The surface that the binder covered was a patch of strands and loops, with a few helical residues, on 8-oxo-dGTP diphosphatase from Planctomycetaceae. The binder was a helical miniprotein of 90 residues. All structures and binding outcomes described here were computed by a predictive model, and none was measured experimentally.

Target sequence, possibly one domain of the protein: MSNEMKLPKRIGIAIVEHDGKYLIGVRQATQTLAGKAEFPGGKCLPEESAADCAVRECQEETGLDVRVQKMIYEIEHRYSHDVVALQFWLCELIDTDKADSLAPFVWRSREELTELDFPDANGPVIQLLLETESA

Starting binder: SVYLMSDEELKELARRFVEAKKPSDLERLLNQLEEAFEENYGGDEETLRKKFEKARKDPEKLKEQLKGLDFEAMDKDKLFKKILEAIDSQ

A model of the two together, with the target as the first chain:
Amino acid sequence: MSNEMKLPKRIGIAIVEHDGKYLIGVRQATQTLAGKAEFPGGKCLPEESAADCAVRECQEETGLDVRVQKMIYEIEHRYSHDVVALQFWLCELIDTDKADSLAPFVWRSREELTELDFPDANGPVIQLLLETESA
Amino acid sequence: SVYLMSDEELKELARRFVEAKKPSDLERLLNQLEEAFEENYGGDEETLRKKFEKARKDPEKLKEQLKGLDFEAMDKDKLFKKILEAIDSQ
Repeated sequence: MSNEMKLPKRIGIAIVEHDGKYLIGVRQATQTLAGKAEFPGGKCLPEESAADCAVRECQEETGLDVRVQKMIYEIEHRYSHDVVALQFWLCELIDTDKADSLAPFVWRSREELTELDFPDANGPVIQLLLETESA
Repeated sequence: SVYLMSDEELKELARRFVEAKKPSDLERLLNQLEEAFEENYGGDEETLRKKFEKARKDPEKLKEQLKGLDFEAMDKDKLFKKILEAIDSQ
């Protein structure tokens, strides 16, 4: 049986910042953590870096083209036979004149980050964003 | 997108499942449990799908089995394992 021994699940997450706002969606009612805020992102393809994954998933989910700036946070968690590794990449718009995203993703202010109900795992990332004033 | 649930978030989902009274709520929460496994636990997707197809045949039985568990004493890895054991015992 091919693939019964799983490679670590790698997740690329795009934190898109533009004009002091962040691109934030909402999890659908049928999903786990329904109604919670989320960044664009998803599972890496084989041989795909988490940075490239973040860019690809952002385009697929939001319609926006971005480039990565830097990784700002990483989580690794171990389960029975599997490991999950999440990387959060700060991103910027490639075309600043094309900022209209697909629903449910909308631009949220810095102040709104403190009011949104993110999954618990995002807490450290949100804290980092709030502590890191725009330079 | 994929997110890592905390122990408390998984416990809340399991608690909502065992407390559900309407069949439609039970079905919806079972779907959310399956997604939680896919996003947070791993394993073969087809194997998980088949287990949850089995659970959907009698979600009330699963609900009753989980009511006997002390969720508050478990981390998420143990809770995931106990849920799978309950499904397998059907």

## Candidate 1: V2Y

Val2, in the binder's N-terminal loop, packed against Ile11 on a target strand. With V2Y in place, the binder was predicted to outbind the starting design. Tyr2 kept Ile11 and also reached the target's Val84 and Leu86, probably because its ring spanned a hydrophobic patch that valine only partly covered. This became the best design so far.

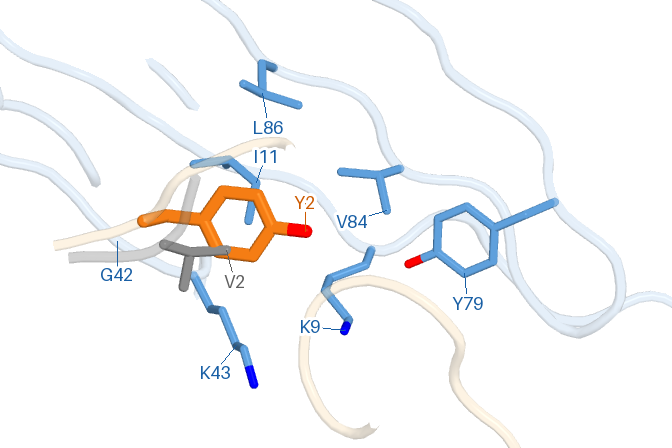
V2Y near target Ile11, Val84 and Leu86, with the old side chain gray, the new one orange and target residues blue. These views use one predicted model apiece and draw its polar contacts as dashes; the text follows the consensus of the predictions, so the two can differ.

## Candidate 2: S6H

Ser6, in the same loop, hydrogen-bonded to the target's Asp120 and packed against it. The modeled complex suggested that S6H greatly loosened binding, and it was dropped. The binder could not be placed with confidence. A small hydroxyl suits a close approach to a carboxylate, and the imidazole may have been too bulky.

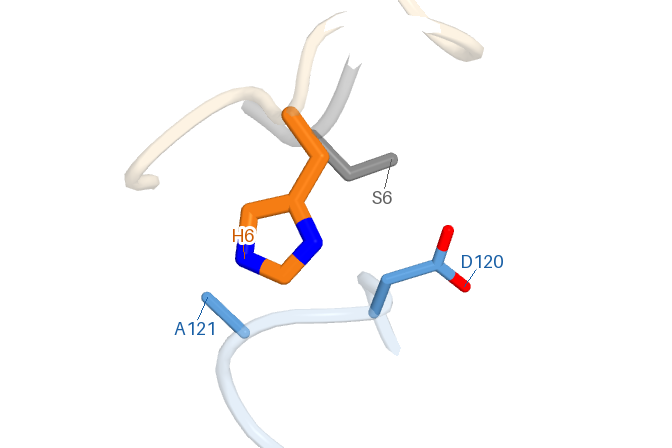
S6H beside target Asp120 and Ala121.

## Candidate 3: E8D

Glu8, in the binder's first helix, only grazed the target's Asp120. E8D probably made no real difference to predicted affinity and was not kept. Asp8 had no lasting target contact, so shortening this peripheral acid apparently cost little.

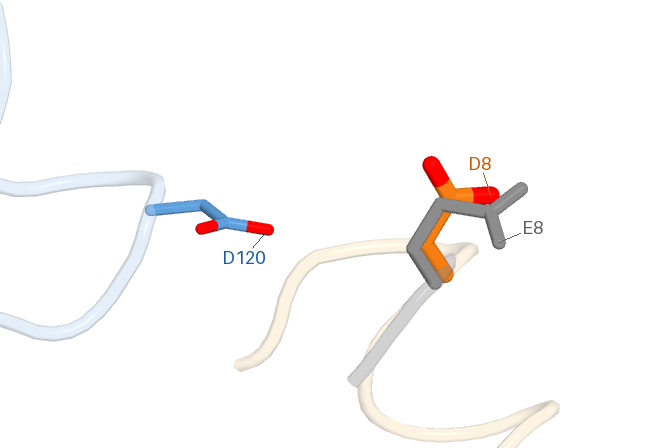
E8D beside target Asp120.

## Candidate 4: L66M, K76D and D77E

Leu66, in the binder's fourth helix, had no regular target contact. In the fifth, Lys76 packed against and hydrogen-bonded to the target's His77, while Asp77 brushed target Tyr79 and Ser80. With these substitutions present, the binder's hold was expected to loosen, and they were set aside.

Met66 stayed off the target, Asp76 kept a hydrogen bond to His77, and Glu77 bonded to and packed on Ser80. These contacts did not explain the loss.

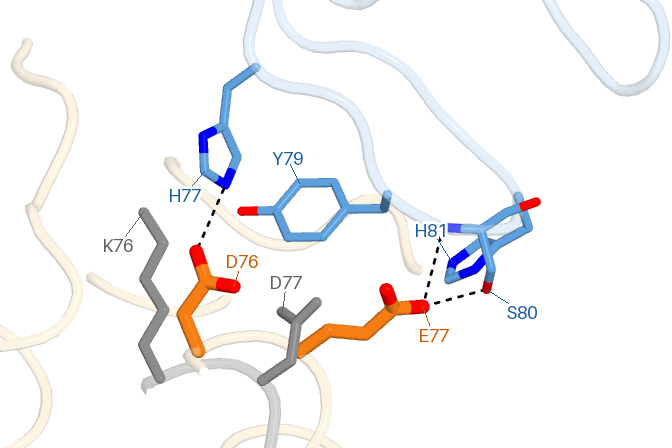
K76D and D77E near target His77, Tyr79 and Ser80.

## Candidate 5: A36L

Ala36, in the binder's second helix, lightly touched the target's Thr32. In a word, the prediction for A36L was worse, and alanine stayed. Leu36 merely grazed target Leu33, while the binder's Tyr3 exchanged its packing on target Arg27 and Thr32 for Lys36 and Pro119. Leucine may have disturbed the neighboring N-terminal loop.

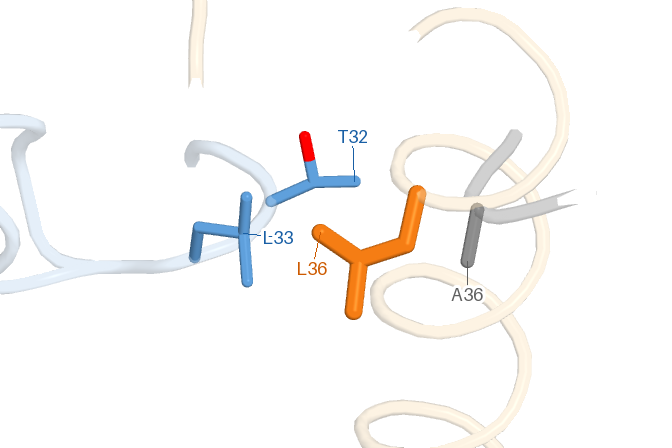
A36L near target Thr32 and Leu33.

## Candidate 6: E9Q, Y41N and G43D

Glu9, in the binder's first helix, formed a salt bridge with the target's Lys36, bonded to the backbone of Asp120 despite their like charges, and packed on both, as well as on Leu33 and Pro119. The binder's Tyr41, in the second helix, bonded to and packed on target His81; its loop residue Gly43 skimmed target Lys6 and His81.

With these substitutions, the binder was predicted to fall far short of the best design so far, and they were discarded. No reliable pose emerged. Losing the charge, losing the ring or stiffening the loop could each have contributed.

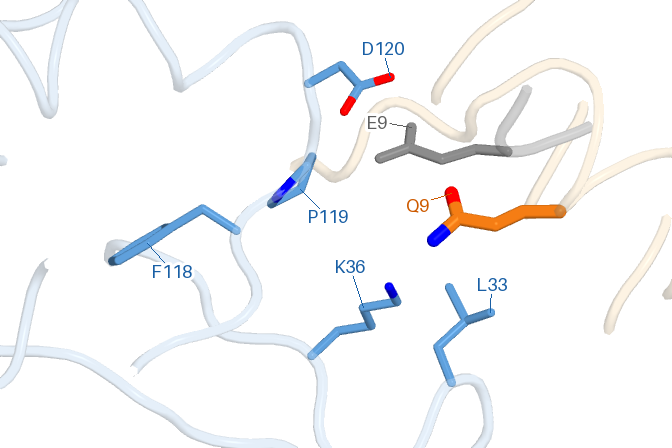
E9Q near target Leu33, Lys36, Pro119 and Asp120.

## Candidate 7: A14V, D77E and S89A

The binder's Ala14 and Ser89, in its first and last helices, had no persistent target contacts, and its Asp77 lay at the edge of target Tyr79 and Ser80. The model suggested that these substitutions left binding about the same, and they were not retained. Val14 and Ala89 stayed clear, while the longer Glu77 packed on Tyr79 and Ser80 and hydrogen-bonded to the latter. Added contacts thus brought no net predicted gain.

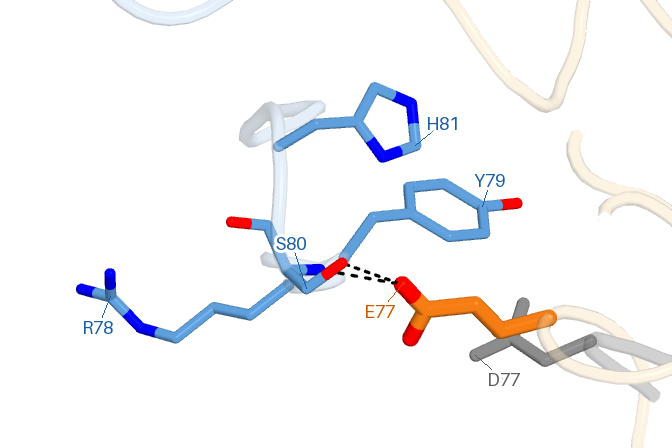
D77E near target Tyr79 and Ser80.

## Candidate 8: A36V, T47I and K76D

The binder's Ala36 grazed target Thr32, its Thr47 in the third helix had no stable target contact, and its Lys76 bonded to and packed on target His77. The prediction for this set was a large gain in affinity. It became the best design so far, with Tyr2 still in place.

Val36 still only brushed Thr32, and Ile47 stayed off the target. Asp76 bonded to His77 and packed on target Tyr79, while the binder's Leu4 gained packing on target Leu86. The contacts changed too little to explain so large a gain. K76D had also appeared in the fourth candidate, predicted to be weaker, so no single substitution could take the credit.

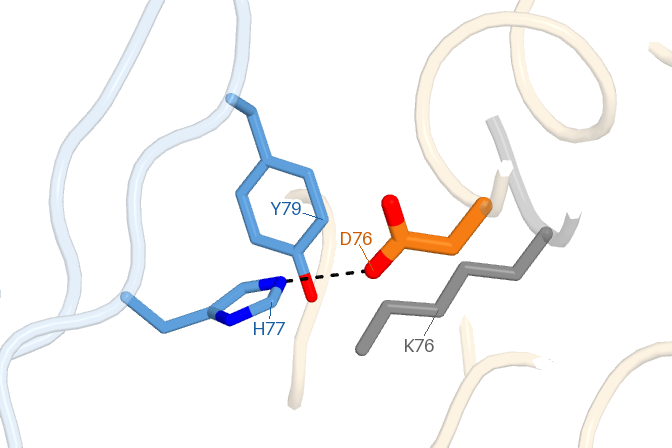
K76D beside target His77 and Tyr79.

## Candidate 9: Y2F, Y3S and S6H

In the binder's N-terminal loop, Tyr2 covered target Ile11, Val84 and Leu86, Tyr3 lay against Arg27, Thr32 and Leu33, and Ser6 bonded to Asp120. With these substitutions present, the hold was expected to loosen greatly, and they were rejected. The model found no dependable pose. S6H had done this alone, so little could be learned about either tyrosine.

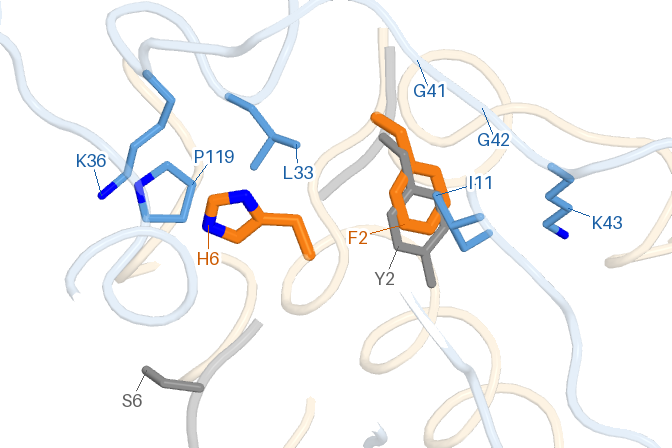
Y2F and S6H with target Ile11, Leu33, Lys36 and Pro119.

## Candidate 10: S1N

The binder's Ser1 bonded to and packed on target Glu38, while its backbone bonded to target Gly41 and Glu61. The predicted verdict on S1N was far worse, and serine stayed. Asn1 kept all these interactions and added packing on target Phe105, so the contacts offered no explanation. A larger residue may have strained this closely surrounded terminus.

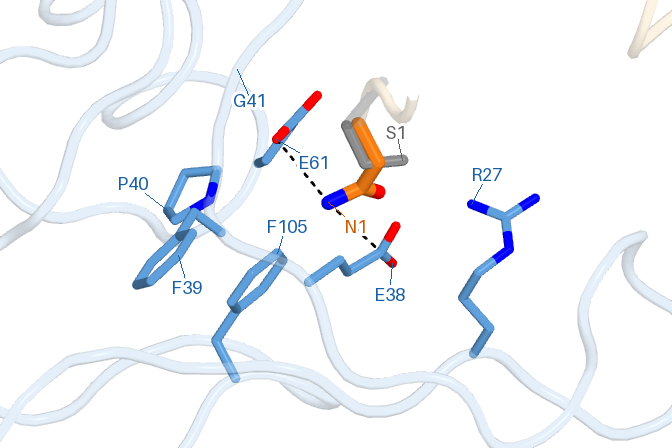
S1N among target Glu38, Gly41, Glu61 and Phe105.

## Candidate 11: Y2V, F80M and K81E

The binder's Tyr2 lay on the target's hydrophobic strand patch. In its fifth helix, Phe80 packed on target Tyr79 and Lys81 bonded to target Ser80. So altered, the binder was predicted to underperform the best design so far by a wide margin, and the set was dropped. Its placement was uncertain. Restoring valine presumably undid the earlier packing gain, though losing the other ring or reversing the charge may also have mattered.

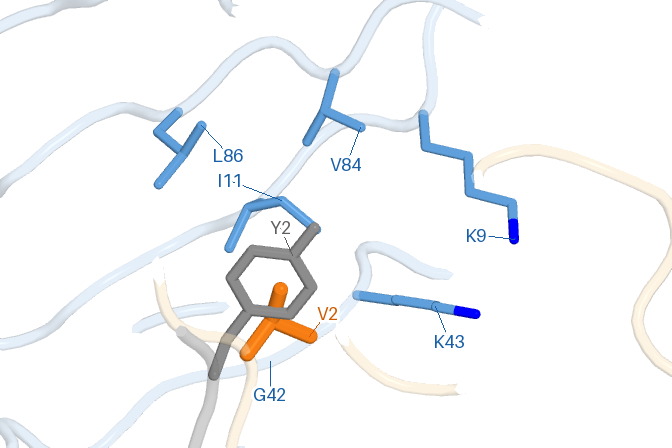
Y2V near target Ile11, Val84 and Leu86.

## Candidate 12: Q32M, N40Q and Y41F

Along the binder's second helix, Gln32 packed on target Thr32, Asn40 skimmed Lys9, Tyr79 and Val84, and Tyr41 packed on Tyr79 and His81, bonding to the latter through its backbone. The modeled complex pointed to much looser binding, and the substitutions were not kept.

Met32 packed on target Gln31 and Thr32, and Gln40 bonded to Tyr79, but Phe41 retained only its packing on His81. The binder's Glu35 also lost its salt bridge to target Arg27. A shift of the helix may have outweighed the new contacts.

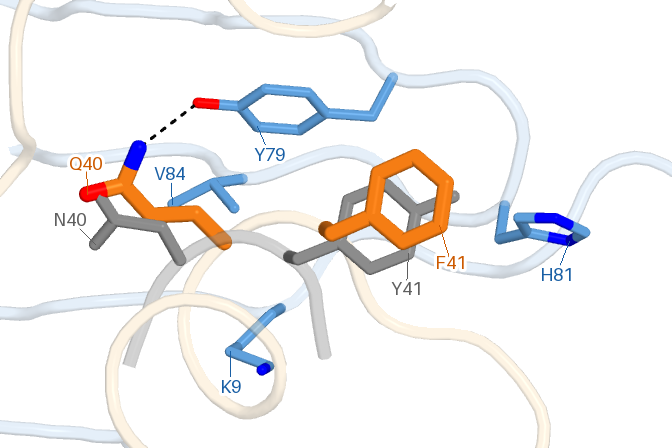
Y41F and N40Q near target Lys9, Tyr79, His81 and Val84.

## Candidate 13: Y3Q, S6N and E35Y

The binder's Tyr3 packed on target Arg27, Thr32 and Leu33, and its Ser6 bonded to Asp120. Its Glu35, in the second helix, paired with Arg27 and hydrogen-bonded to Thr32. The model indicated a large loss of affinity, and the set was discarded. No pose was trustworthy. A ring, a small hydroxyl and a complementary charge had disappeared together, and their effects could not be separated.

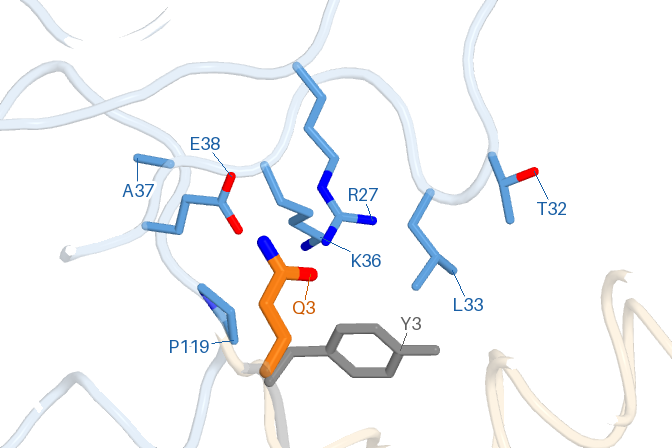
Y3Q near target Arg27, Thr32 and Leu33.

## Candidate 14: E9N, V36Q and D76L

The binder's Glu9 linked target Lys36 and the Asp120 backbone, its Val36 brushed Thr32, and its Asp76 bonded to His77 and packed on Tyr79. With these substitutions, the hold was expected to weaken sharply, so they were left behind. The binder had no well-defined position. Asparagine cannot form a salt bridge and leucine's side chain cannot hydrogen-bond, so lost polar pairing was a plausible cause.

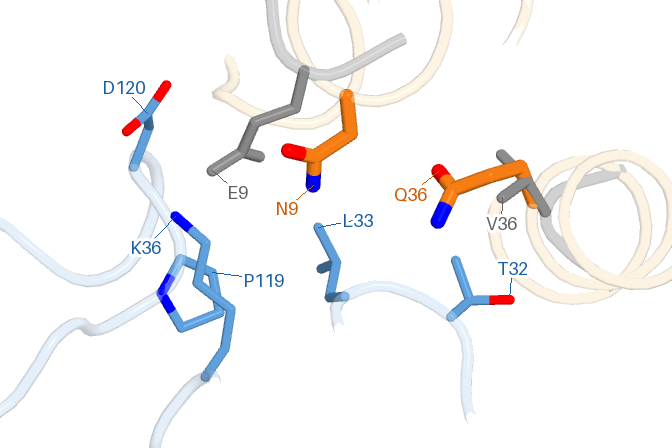
E9N and V36Q, overlaid on the earlier design's pose, near target Thr32, Leu33, Lys36 and Asp120.

## Candidate 15: Q32H, E45S and K81R

The binder's Gln32 rested on target Thr32, its Glu45 in the third helix had no consistent target contact, and its Lys81 bonded to target Ser80. Taken together, the substitutions were predicted to be worse and were not adopted. His32 added a bond to the backbone of target Thr30, and Ser45 stayed clear. Arg81 only grazed Ser80, however, and the binder's Tyr41 lost its backbone bond to target His81. Weaker attachment to that target loop may have been the cost.

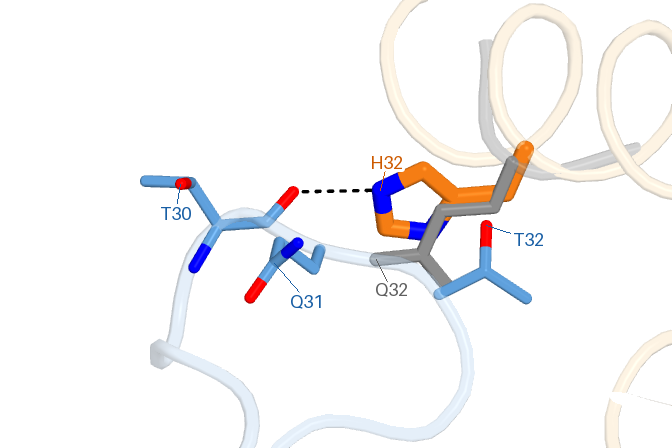
Q32H near target Thr30, Gln31 and Thr32.

## Candidate 16: S1I

The binder's Ser1 was hydrogen-bonded among target Glu38, Gly41 and Glu61. With S1I in place, predicted binding fell far below that of the best design so far, and serine was retained. The model could not settle on a pose. Isoleucine brought nonpolar bulk between acidic residues and, like asparagine, may have been too large.

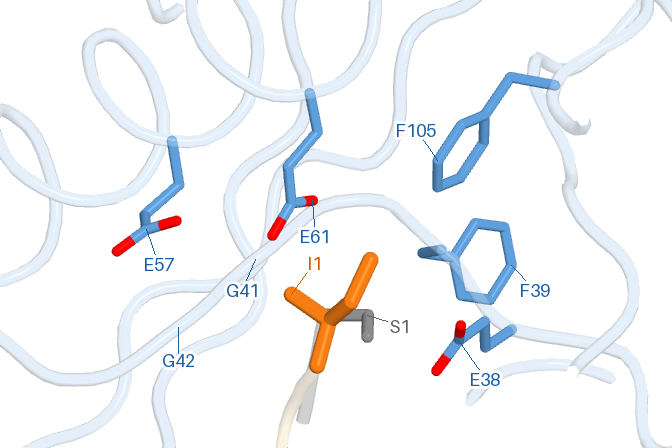
S1I among target Glu38, Gly41 and Glu61.

## Candidate 17: E9R

The binder's Glu9 packed on target Leu33 and Asp120, bonded to the Asp120 backbone and paired with Lys36. Modeling suggested that E9R greatly loosened binding, and it was rejected. No credible pose remained. Although arginine might have been expected to suit Asp120, pairing with Lys36 and accepting a backbone hydrogen bond apparently mattered more. The candidates with neutral amides here were consistent with that reading.

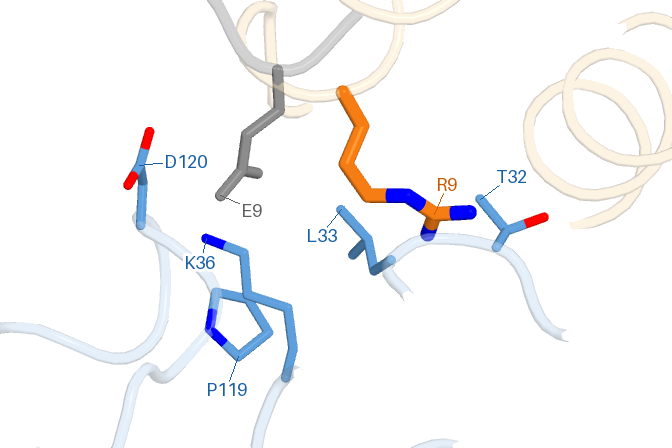
E9R, overlaid on the earlier design's pose, near target Leu33, Lys36 and Asp120.

## Candidate 18: S1K, S6R and Y41S

The binder's Ser1 and Ser6 bonded to target Glu38 and Asp120, respectively, and its Tyr41 packed on Tyr79 and His81. The prediction was a large loss of affinity, and the set was dropped. The binding pose was unresolved. Both new positive charges nominally complemented the target's acids, but size probably mattered more, as with earlier replacements of these serines. Losing the tyrosine ring may have added to the effect.

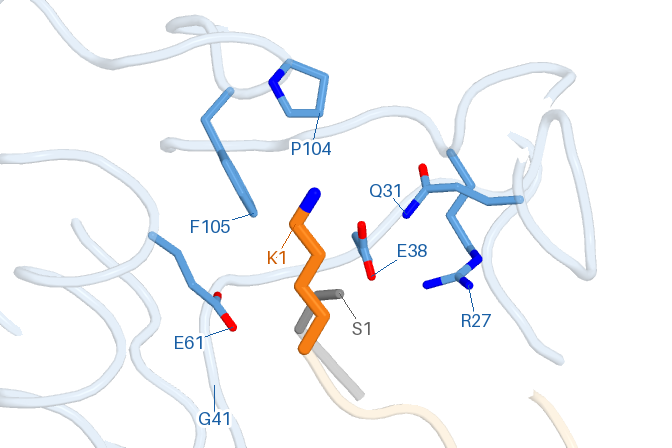
S1K near target Glu38, Gly41, Glu61 and Phe105.

## What the predictions favored

The best design overall was the eighth candidate, carrying V2Y, A36V, T47I and K76D. It was predicted to bind far better than the start, with a confidently modeled interface.

Final binder: SYYLMSDEELKELARRFVEAKKPSDLERLLNQLEEVFEENYGGDEEILRKKFEKARKDPEKLKEQLKGLDFEAMDDDKLFKKILEAIDSQ

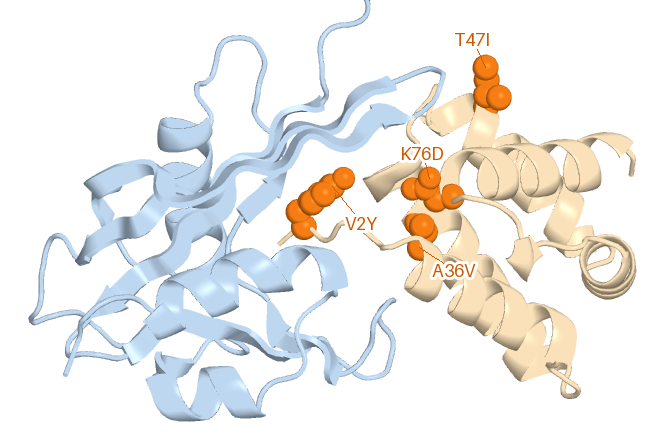
The final complex, with the target pale blue, the binder pale orange and side chains that differ from the start as orange spheres.

The predictions favored an interface built around the binder's N-terminal residues: small serines at positions 1 and 6 against target Glu38 and Asp120, a large aromatic at position 2 over Ile11, Val84 and Leu86, and glutamate at position 9 beside Lys36. The binder's Tyr3, Leu4 and Met5 supplied further packing, though none was varied alone.

Support came from the binder's Glu35 against target Arg27, and from its Tyr41, Asp76, Asp77, Phe80 and Lys81 along the target segment from His77 to His81. The evidence for these residues, as for Val36 and Ile47, came only from grouped substitutions. The predictions disfavored enlarging either serine, removing or reversing the charge of Glu9, and placing leucine at binder position 36. Extra contacts at the rim did not reliably improve predicted binding.